An arginine on one of the target's helices stands at the center of this binding site, flanked by lysines and a small nonpolar patch. The target is an archaeal nucleoside triphosphate pyrophosphatase, possibly a single domain of it, and the binder is a helical minibinder of 78 residues.

Target sequence: MKKIVLASKSNDRRELFEQSGLFFEVLKTNVSEKKYKEKILDPVLLVKELAKVKANIAKRELVMKKTDAIIIAADTIVELNGEIIGKAKNKKEAFQMLKKLRGKPHNLITGIAITDTNDPRMIVDYDLTTVEFLMLTDEELYDYINTNEWKGRAGSYSIFDRAGLFINKIIGSSSNVVGFPMHKLYEIFKNEFNINLFRMMRV

Starting binder sequence: NNGMTGEEKEANRKQKILDAKLLTIIHSLDFIIIALYAIIEDSSVDDDVKKKARELLAKAEAAQDAAQDLYLNSMPAR

Predicted complex (target, then binder):
Amino acid sequence: MKKIVLASKSNDRRELFEQSGLFFEVLKTNVSEKKYKEKILDPVLLVKELAKVKANIAKRELVMKKTDAIIIAADTIVELNGEIIGKAKNKKEAFQMLKKLRGKPHNLITGIAITDTNDPRMIVDYDLTTVEFLMLTDEELYDYINTNEWKGRAGSYSIFDRAGLFINKIIGSSSNVVGFPMHKLYEIFKNEFNINLFRMMRV
Amino acid sequence: NNGMTGEEKEANRKQKILDAKLLTIIHSLDFIIIALYAIIEDSSVDDDVKKKARELLAKAEAAQDAAQDLYLNSMPAR
């Protein structure tokens, strides 16, 4: 069976892939994203390029180790009216990010890059999902922040846990909101690799 | 009507063209670098060929680093 490698440092993506029943390994990739974010102002082009960079870093490592695998990489940003909302470094930044997002819709944009160690192709795609928050008071935002669920997440929230209490509407892919648009994975494996993902998963 | 003058619009167009060419160079060098790793790690390849492949790899990586610097440090394109 073909090995699958998730090239990601995201715990949410790892957990999503585990819950799907897919057999996979994790390869953590380090990319300095700051210069890419300064250079690439189009959110879709940005996440596509960062996903490609992560996939190519993983591909070089796996080829060097003589490991045959399909590599899955992704990059997700939160976008509000053209502004990219990153990851907060502390509770004060998390509050300011959630204050921007409260009471209005924003976009989760995920770039995807999938390649095979034995194939020169890189398949690149993206998904855009709109998420709308309830209007929340400053006190309600602090209550969420004190759960520490904001840590390490674009936009300072995760739907896995308590953010579901204030997500009013999702237009798009529910799995993308969790961390990866799994329907795109299914389509790409089927159409580009002739692999039925249901057959690569636990019973 | 995005607030740019005619000169700014022309500079932006030229930057988009340069960006596309630089990205082509960067991603083409990915293919070359990966192929060179595959040669270096192949136990059936002669050591003299591996030595030359390592020299070429160093040049390809340096060229890619330079192309990435040009791309990432140039003006954003709209």
């Amino acid at each position: 069976m073909k090995k699958i490698v998730l090239a990601s440092k995201s715990n949410d993506r790892r957990e999503l892939f585990e819950q799907s029943g897919l057999f996979f390994e994790v390869l953590k990739t380090n990319v300095s994203e700051k210069k890419y974010k300064e250079k690439i102002l189009d959110p879709v082009l940005l996440v596509k390029e960062l996903a490609k960079v992560k996939a190519n870093i993983a591909k070089r490592e796996l080829v060097m180790k003589k490991t045959d695998a399909i590599i899955i990489a992704a990059d997700t940003i939160v976008e509000l009216n053209g502004e990219i909302i990153g990851k907060a470094k502390n509770k004060k930044e998390a509050f300011q990010m959630l204050k921007k997002l409260r009471g209005k819709p924003h976009n989760l944009i995920t770039g995807i890059a999938i390649t095979d160690t034995n194939d020169p192709r890189m398949i690149v795609d993206y998904d855009l999902t709109t998420v709308e928050f309830l209007m929340l008071t400053d006190e309600e935002l602090y209550d969420y922040i004190n759960t520490n669920e904001w840590k390490g997440r674009a936009g300072s929230y995760s739907i896995f846990d308590r953010a579901g209490l204030f997500i009013n509407k999702i237009i798009g892919s529910s799995s993308n909101v969790v961390g990866f648009p799994m329907h795109k994975l299914y389509e790409i494996f089927k159409n580009e690799f002739n692999i039925n993902l249901f057959r690569m998963m636990r019973v | 009507n995005n607030g740019m003058t005619g000169e700014e619009k022309e500079a932006n167009r030229k930057q988009k063209i340069l960006d596309a060419k630089l990205l082509t160079i960067i991603h083409s060098l990915d293919f070359i670098i990966i192929a060179l790793y595959a040669i270096i790690e192949d136990s059936s390849v002669d050591d003299d060929v591996k030595k030359k492949a390592r020299e070429l790899l160093a040049k390809a990586e340096a060229a890619q680093d330079a192309a990435q610097d040009l791309y990432l440090n140039s003006m954003p394109a709209r």

Every structure and every effect on binding described here is predicted by computation, not measured.

In the starting design, the binder's first helix lies across that arginine, Arg60, and reaches from target Glu49 and Lys52 to target Met64 and Lys66. Its second helix and the loop that follows meet the target between Lys35 and Leu41. All mutations are in the binder. Each mutant is made from and compared with the template, the best design so far, which is initially the starting design.

## Mutant 1: positions 30 and 68

The pair p.Asp30Leu and p.Gln68Ile is predicted to be very harmful. In the template, binder Asp30 hydrogen-bonds to target Asn56 and forms a salt bridge with Arg60, while binder Gln68 only grazes target Tyr36. The mutant cannot be placed reliably on the target. Leucine can make neither of the aspartate's polar interactions, a plausible cause, although the two mutations are not separated here.

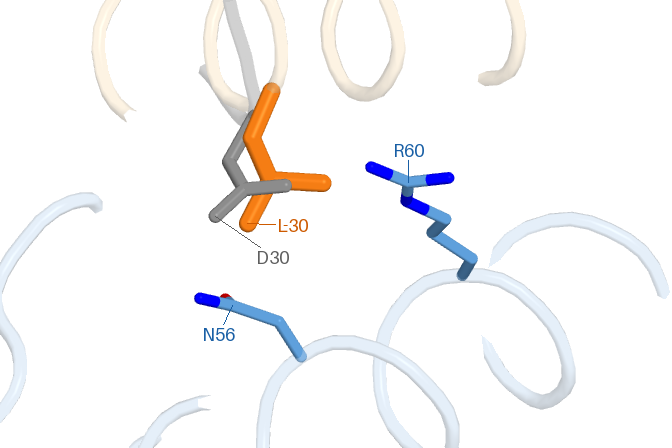
p.Asp30Leu, overlaid on the template's pose near target Asn56 and Arg60, with the old side chain gray, the new one orange and target residues blue. In every panel, a dashed line is a polar contact in that particular model; the discussion ignores those that don't recur across predictions.

## Mutant 2: position 64

The mutation p.Gln64Arg is predicted to be harmless but offers no advantage, so the template stays. Gln64, on the binder's second helix, hydrogen-bonds to target Arg60, whereas the arginine finds no lasting partner. Meanwhile, binder Gln68 gains a hydrogen bond to target Tyr36. Either the original bond contributes little or the new one compensates for it.

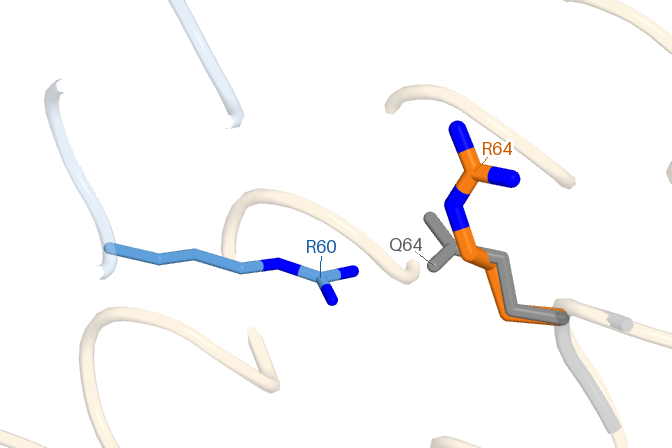
p.Gln64Arg, shown with target Arg60.

## Mutant 3: positions 19 and 72

With p.Asp19Glu and p.Leu72Val, predicted affinity decreases sharply. Binder Asp19 forms a salt bridge with target Lys39, and binder Leu72 rests against target Lys35, Tyr36 and Lys39. The mutant has no dependable modelled complex. Both substitutions preserve chemical character but alter reach: the longer glutamate may misplace its charge, or the shorter valine may leave a gap.

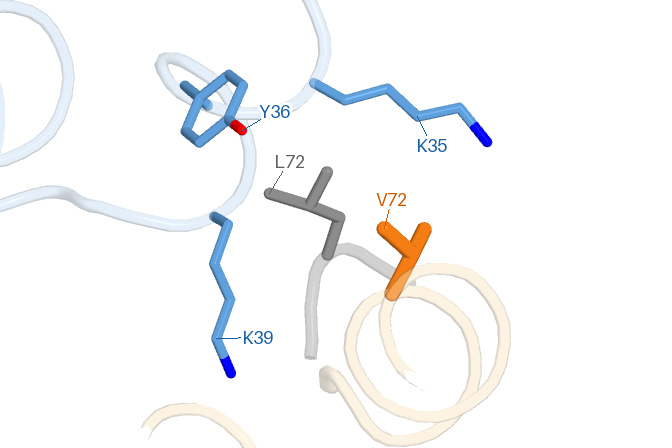
p.Leu72Val, overlaid on the template's pose beside target Lys35, Tyr36 and Lys39.

## Mutant 4: position 37

On its own, p.Tyr37Glu is computed to be strongly unfavorable. The ring of Tyr37, on the binder's first helix, lies against target Arg60 and Met64, and with glutamate the binder's placement becomes uncertain. Although glutamate could in principle pair with the arginine, this spot appears to need a largely nonpolar side chain to cover the methionine and the arginine's hydrocarbon stem.

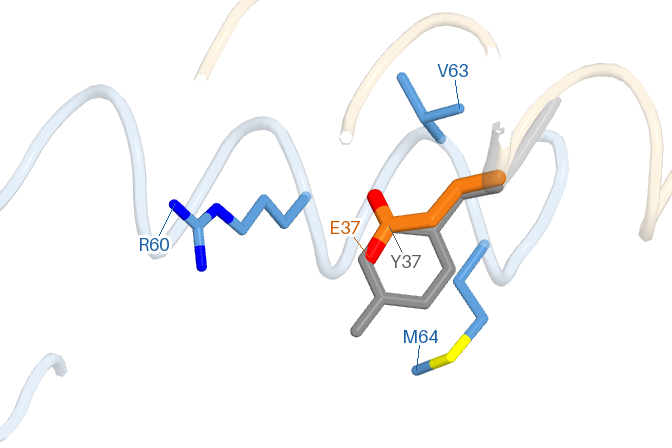
p.Tyr37Glu, superimposed on the template's pose with target Arg60, Val63 and Met64.

## Mutant 5: positions 19 and 41

Combining p.Asp19Trp with p.Glu41Trp is expected to hurt greatly. In the template, binder Asp19 pairs with target Lys39, while binder Glu41 sits against target Met64 and Lys66 and makes a backbone hydrogen bond to the latter. No trustworthy arrangement emerges for the mutant. The lost salt bridge, the bulk of either tryptophan, or both could be responsible.

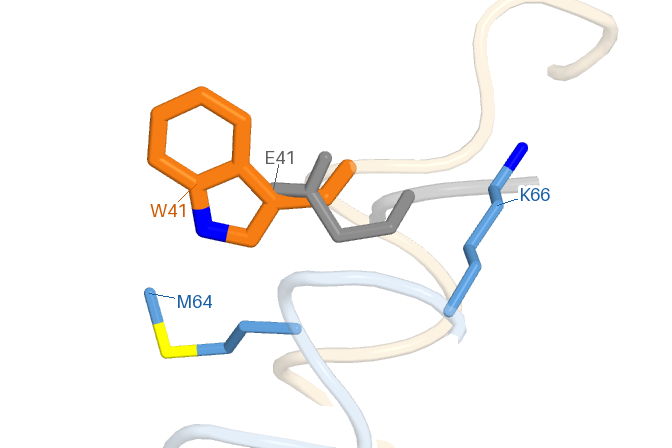
p.Glu41Trp, shown with target Met64 and Lys66.

## Mutant 6: positions 37, 76 and 78

The mutant carrying p.Tyr37Met, p.Pro76Lys and p.Arg78Gln is predicted to bind worse. Binder Tyr37 covers target Arg60 and Met64, and in the binder's terminal loop Pro76 leans on target Leu41, which binder Arg78 just brushes. The new contacts cannot be assigned with confidence. Lysine might loosen the loop and bring positive charge near target Lys39, but no single mutation can be blamed.

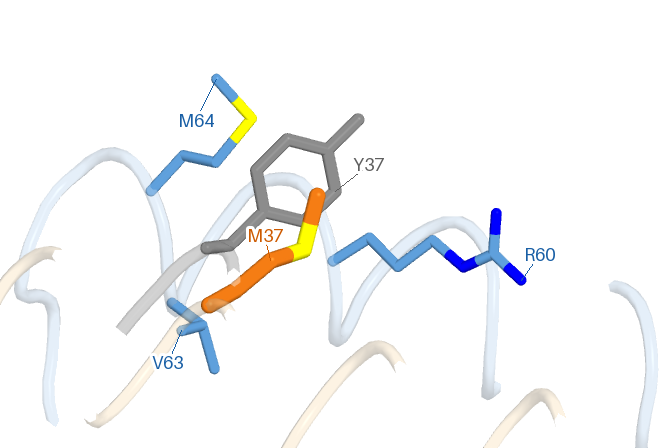
p.Tyr37Met, next to target Arg60, Val63 and Met64.

## Mutant 7: positions 27 and 31

Together, p.His27Trp and p.Phe31Thr are predicted to be harmful. Binder His27 hydrogen-bonds to target Glu49 and Lys52, and binder Phe31 contacts Pro120 in a target loop. The mutant's binding geometry is unresolved. Tryptophan cannot both donate and accept side-chain hydrogen bonds as histidine does, and threonine offers less nonpolar surface than phenylalanine, so either may contribute.

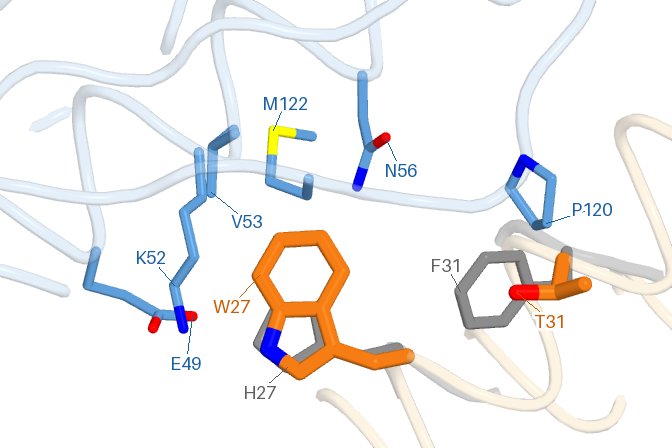
p.His27Trp and p.Phe31Thr, with target residues including Glu49, Lys52, Asn56 and Pro120.

## Mutant 8: positions 27 and 34

Predicted affinity decreases steeply with p.His27Gln and p.Ile34Ala.

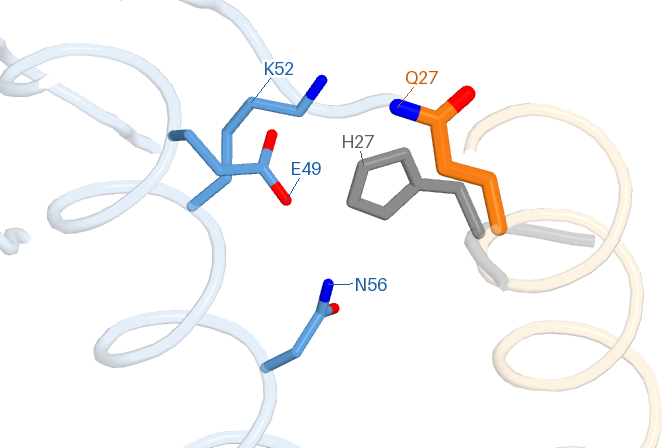
p.His27Gln, overlaid on the template's pose near target Glu49, Lys52 and Asn56.

## Mutant 9: positions 30, 33 and 74

The combination of p.Asp30Pro, p.Ile33Glu and p.Ser74Ala is computed to be unfavorable. Binder Asp30 engages target Asn56 and Arg60, binder Ile33 presses on Arg60, and binder Ser74 hydrogen-bonds to target Lys39. The mutant is not docked convincingly. Proline can distort a helix, glutamate puts charge into a packing position and alanine lacks serine's hydroxyl, but their shares are unknown.

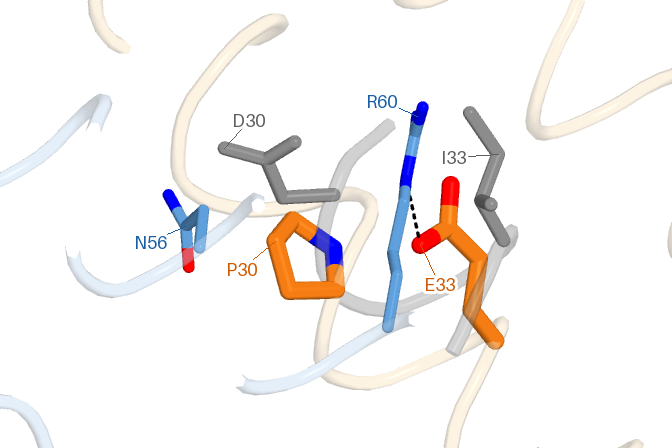
p.Asp30Pro and p.Ile33Glu, shown with target Asn56 and Arg60.

## Mutant 10: positions 31 and 78

With p.Phe31Tyr and p.Arg78Asp, predicted affinity is essentially unchanged, and the template is retained. Tyrosine meets target Pro120 as phenylalanine does. At the binder's C terminus, arginine skims target Leu41, and aspartate makes similarly faint contact with target Leu41, Asp42 and Leu45. Such a peripheral location may explain why the charge reversal is tolerated.

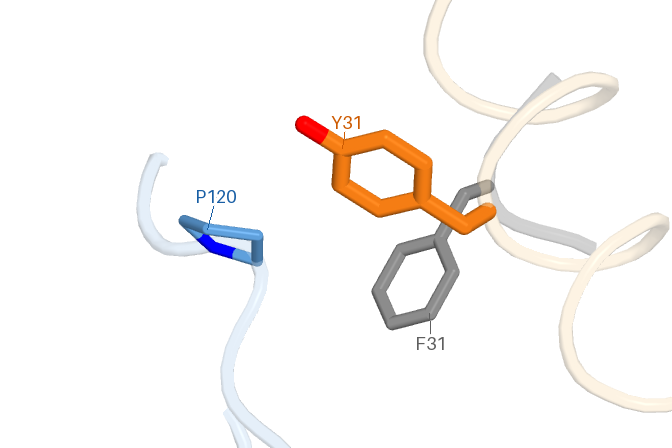
p.Phe31Tyr, beside target Pro120.

## Mutant 11: position 30

The single mutation p.Asp30Thr is predicted to be very harmful. It removes the carboxylate that hydrogen-bonds to target Asn56 and pairs with Arg60, and no reliable complex is obtained. Threonine is polar, but it is uncharged and has a shorter reach. Since leucine and proline here also occur in poorer mutants, the charge and geometry of aspartate probably matter.

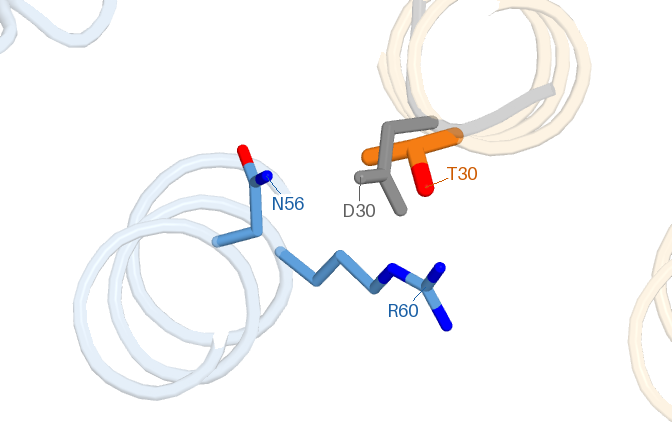
p.Asp30Thr, superimposed on the template's pose with target Asn56 and Arg60.

## Mutant 12: positions 31 and 75

The mutant with p.Phe31Tyr and p.Met75Pro is predicted to bind far better and becomes the template. Binder Tyr31 keeps the contact with target Pro120, and binder Pro75 keeps the backbone hydrogen bond to target Lys39. The gains lie elsewhere in the binder: Gln68 hydrogen-bonds to target Tyr36, Pro76 meets target Lys39, and Arg78 settles against target Leu41.

Proline restricts the backbone and may hold the terminal loop in a shape that fits the target. The neutral result of mutant 10, which also carries Tyr31, supports this reading, although neither mutation is tested alone.

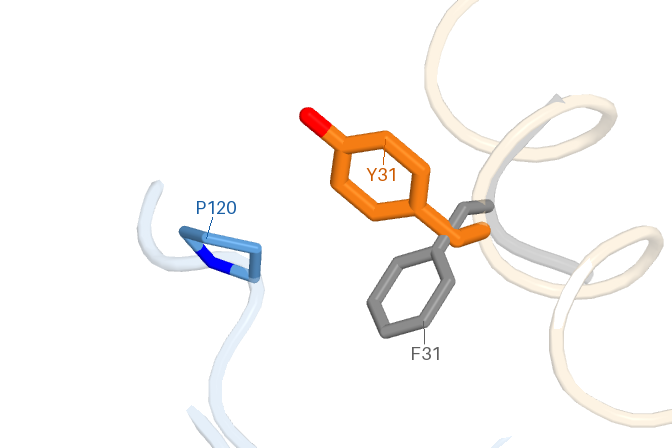
p.Phe31Tyr, shown with target Pro120.

## Mutant 13: position 34

Introducing p.Ile34Thr is expected to hurt severely. Ile34, on the binder's first helix, lies against both Lys59 and Arg60 of the target, while threonine retains only Lys59. Binder Arg78 also loses its packing against target Leu41. The smaller, more polar side chain probably covers the hydrocarbon stems of the two basic residues poorly.

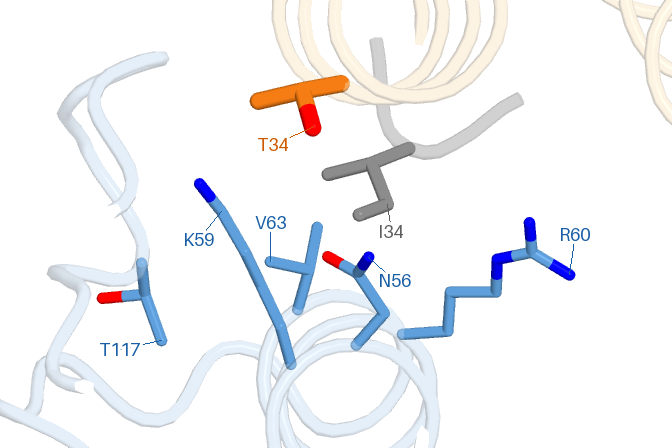
p.Ile34Thr, among target residues including Lys59, Arg60 and Val63.

## Mutant 14: position 41

The mutation p.Glu41Val is predicted to be helpful and is carried into the template. Like glutamate, valine contacts target Met64 and Lys66 and makes the backbone hydrogen bond to Lys66, though binder Arg78 no longer rests on target Leu41. The contacts alone do not explain the gain. A compact nonpolar side chain may simply suit the methionine better than a carboxylate does.

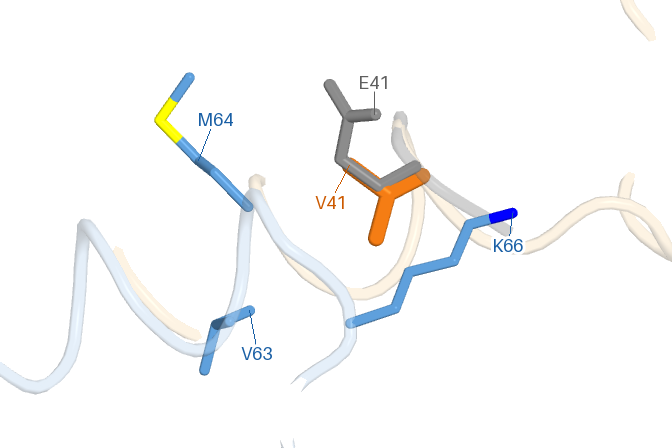
p.Glu41Val, near target Val63, Met64 and Lys66.

## Mutant 15: position 34

With p.Ile34Tyr, predicted affinity decreases. Tyrosine keeps the contact with target Lys59 and reaches the target loop at Asn118, Asp119 and Pro120, hydrogen-bonding to the Asn118 backbone, but it gives up Arg60. Binder Tyr37 and Leu72 gain packing against target Val63 and Lys39, respectively, while binder Asp30 and Val41 lose theirs against target Asn56 and Met64. The large ring seems to shift the first helix, at a cost the added contacts do not repay.

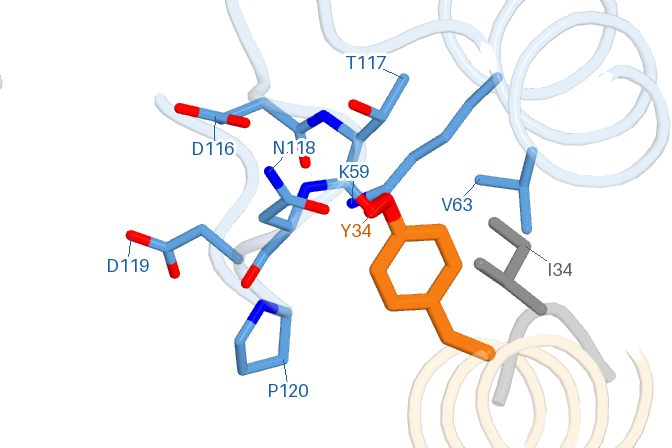
p.Ile34Tyr, with target Lys59, Val63 and the stretch from Asp116 to Pro120.

## Mutant 16: position 76

The substitution p.Pro76Ile is computed to be unfavorable. In the binder's terminal loop, proline touches target Lys39 and Leu41, whereas isoleucine reaches only Leu41. Farther away, binder His27 loses its hydrogen bond to target Lys52. Nonpolar character is apparently not enough here, and proline's ring may both shape the loop and fit against the target's Lys39.

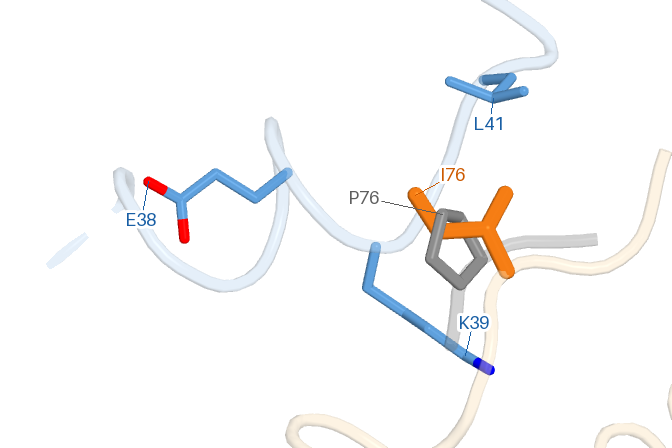
p.Pro76Ile, beside target Glu38, Lys39 and Leu41.

## Mutant 17: positions 31, 37 and 64

With p.Tyr31Ile, p.Tyr37Met and p.Gln64His, predicted affinity increases, and all three are kept. Binder Met37 takes over the tyrosine's packing against target Arg60 and Met64. Binder Ile31 has only glancing contact with target Pro120, and binder His64 merely brushes target Arg60 where glutamine makes a hydrogen bond. The bond from binder His27 to target Lys52 is also lost.

These contacts do not account for the improvement, and no mutation can be credited individually. The result does show that Met37, also present in mutant 6, can be accommodated in this setting.

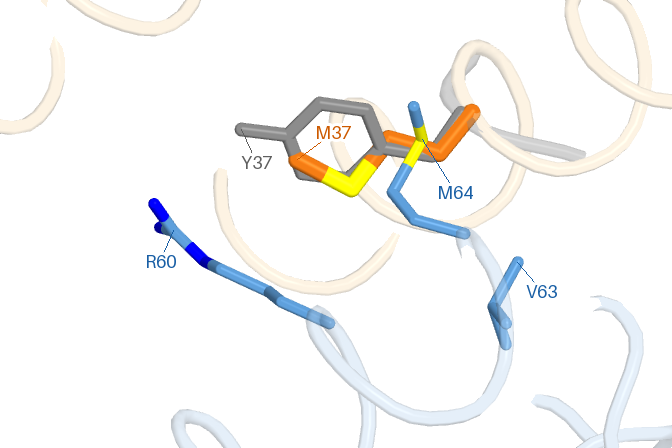
p.Tyr37Met, shown with target Arg60, Val63 and Met64.

## The final design and the target's preferences

Mutant 17 is the best design overall. It carries p.Phe31Ile, p.Tyr37Met, p.Glu41Val, p.Gln64His and p.Met75Pro, has a confidently modelled interface, and is predicted to bind far better than the starting design.

Final binder sequence: NNGMTGEEKEANRKQKILDAKLLTIIHSLDIIIIALMAIIVDSSVDDDVKKKARELLAKAEAAHDAAQDLYLNSPPAR

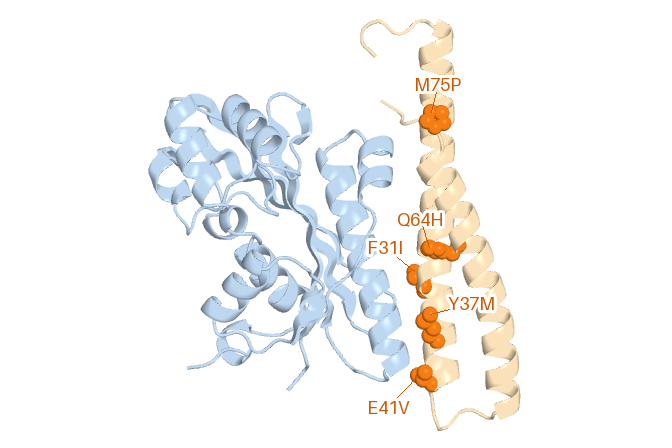
The final complex, with the target pale blue, the binder pale orange and the side chains that differ from the start as orange spheres.

The predictions favor a binder that meets both the charge and the hydrocarbon stem of target Arg60. Binder Asp30 supplies the salt bridge and a hydrogen bond to target Asn56, while binder Ile33, Ile34, Met37 and Val41 form a nonpolar strip along target Lys59, Arg60, Met64 and Lys66. Position 34 does best with a medium-sized aliphatic side chain, position 37 accepts tyrosine or methionine, and position 41 prefers valine to glutamate.

Around target Lys39 and Leu41, the predictions favor prolines at binder positions 75 and 76. Binder Asp19, His27 and Leu72, which meet target Lys39, Glu49 and Tyr36, respectively, seem worth keeping, though they are changed only in combinations. Binder positions 31, 64 and 78 appear more tolerant. The clearest changes to avoid are removing the aspartate at 30, placing a small polar or bulky aromatic residue at 34, adding negative charge at 37 and replacing the proline at 76.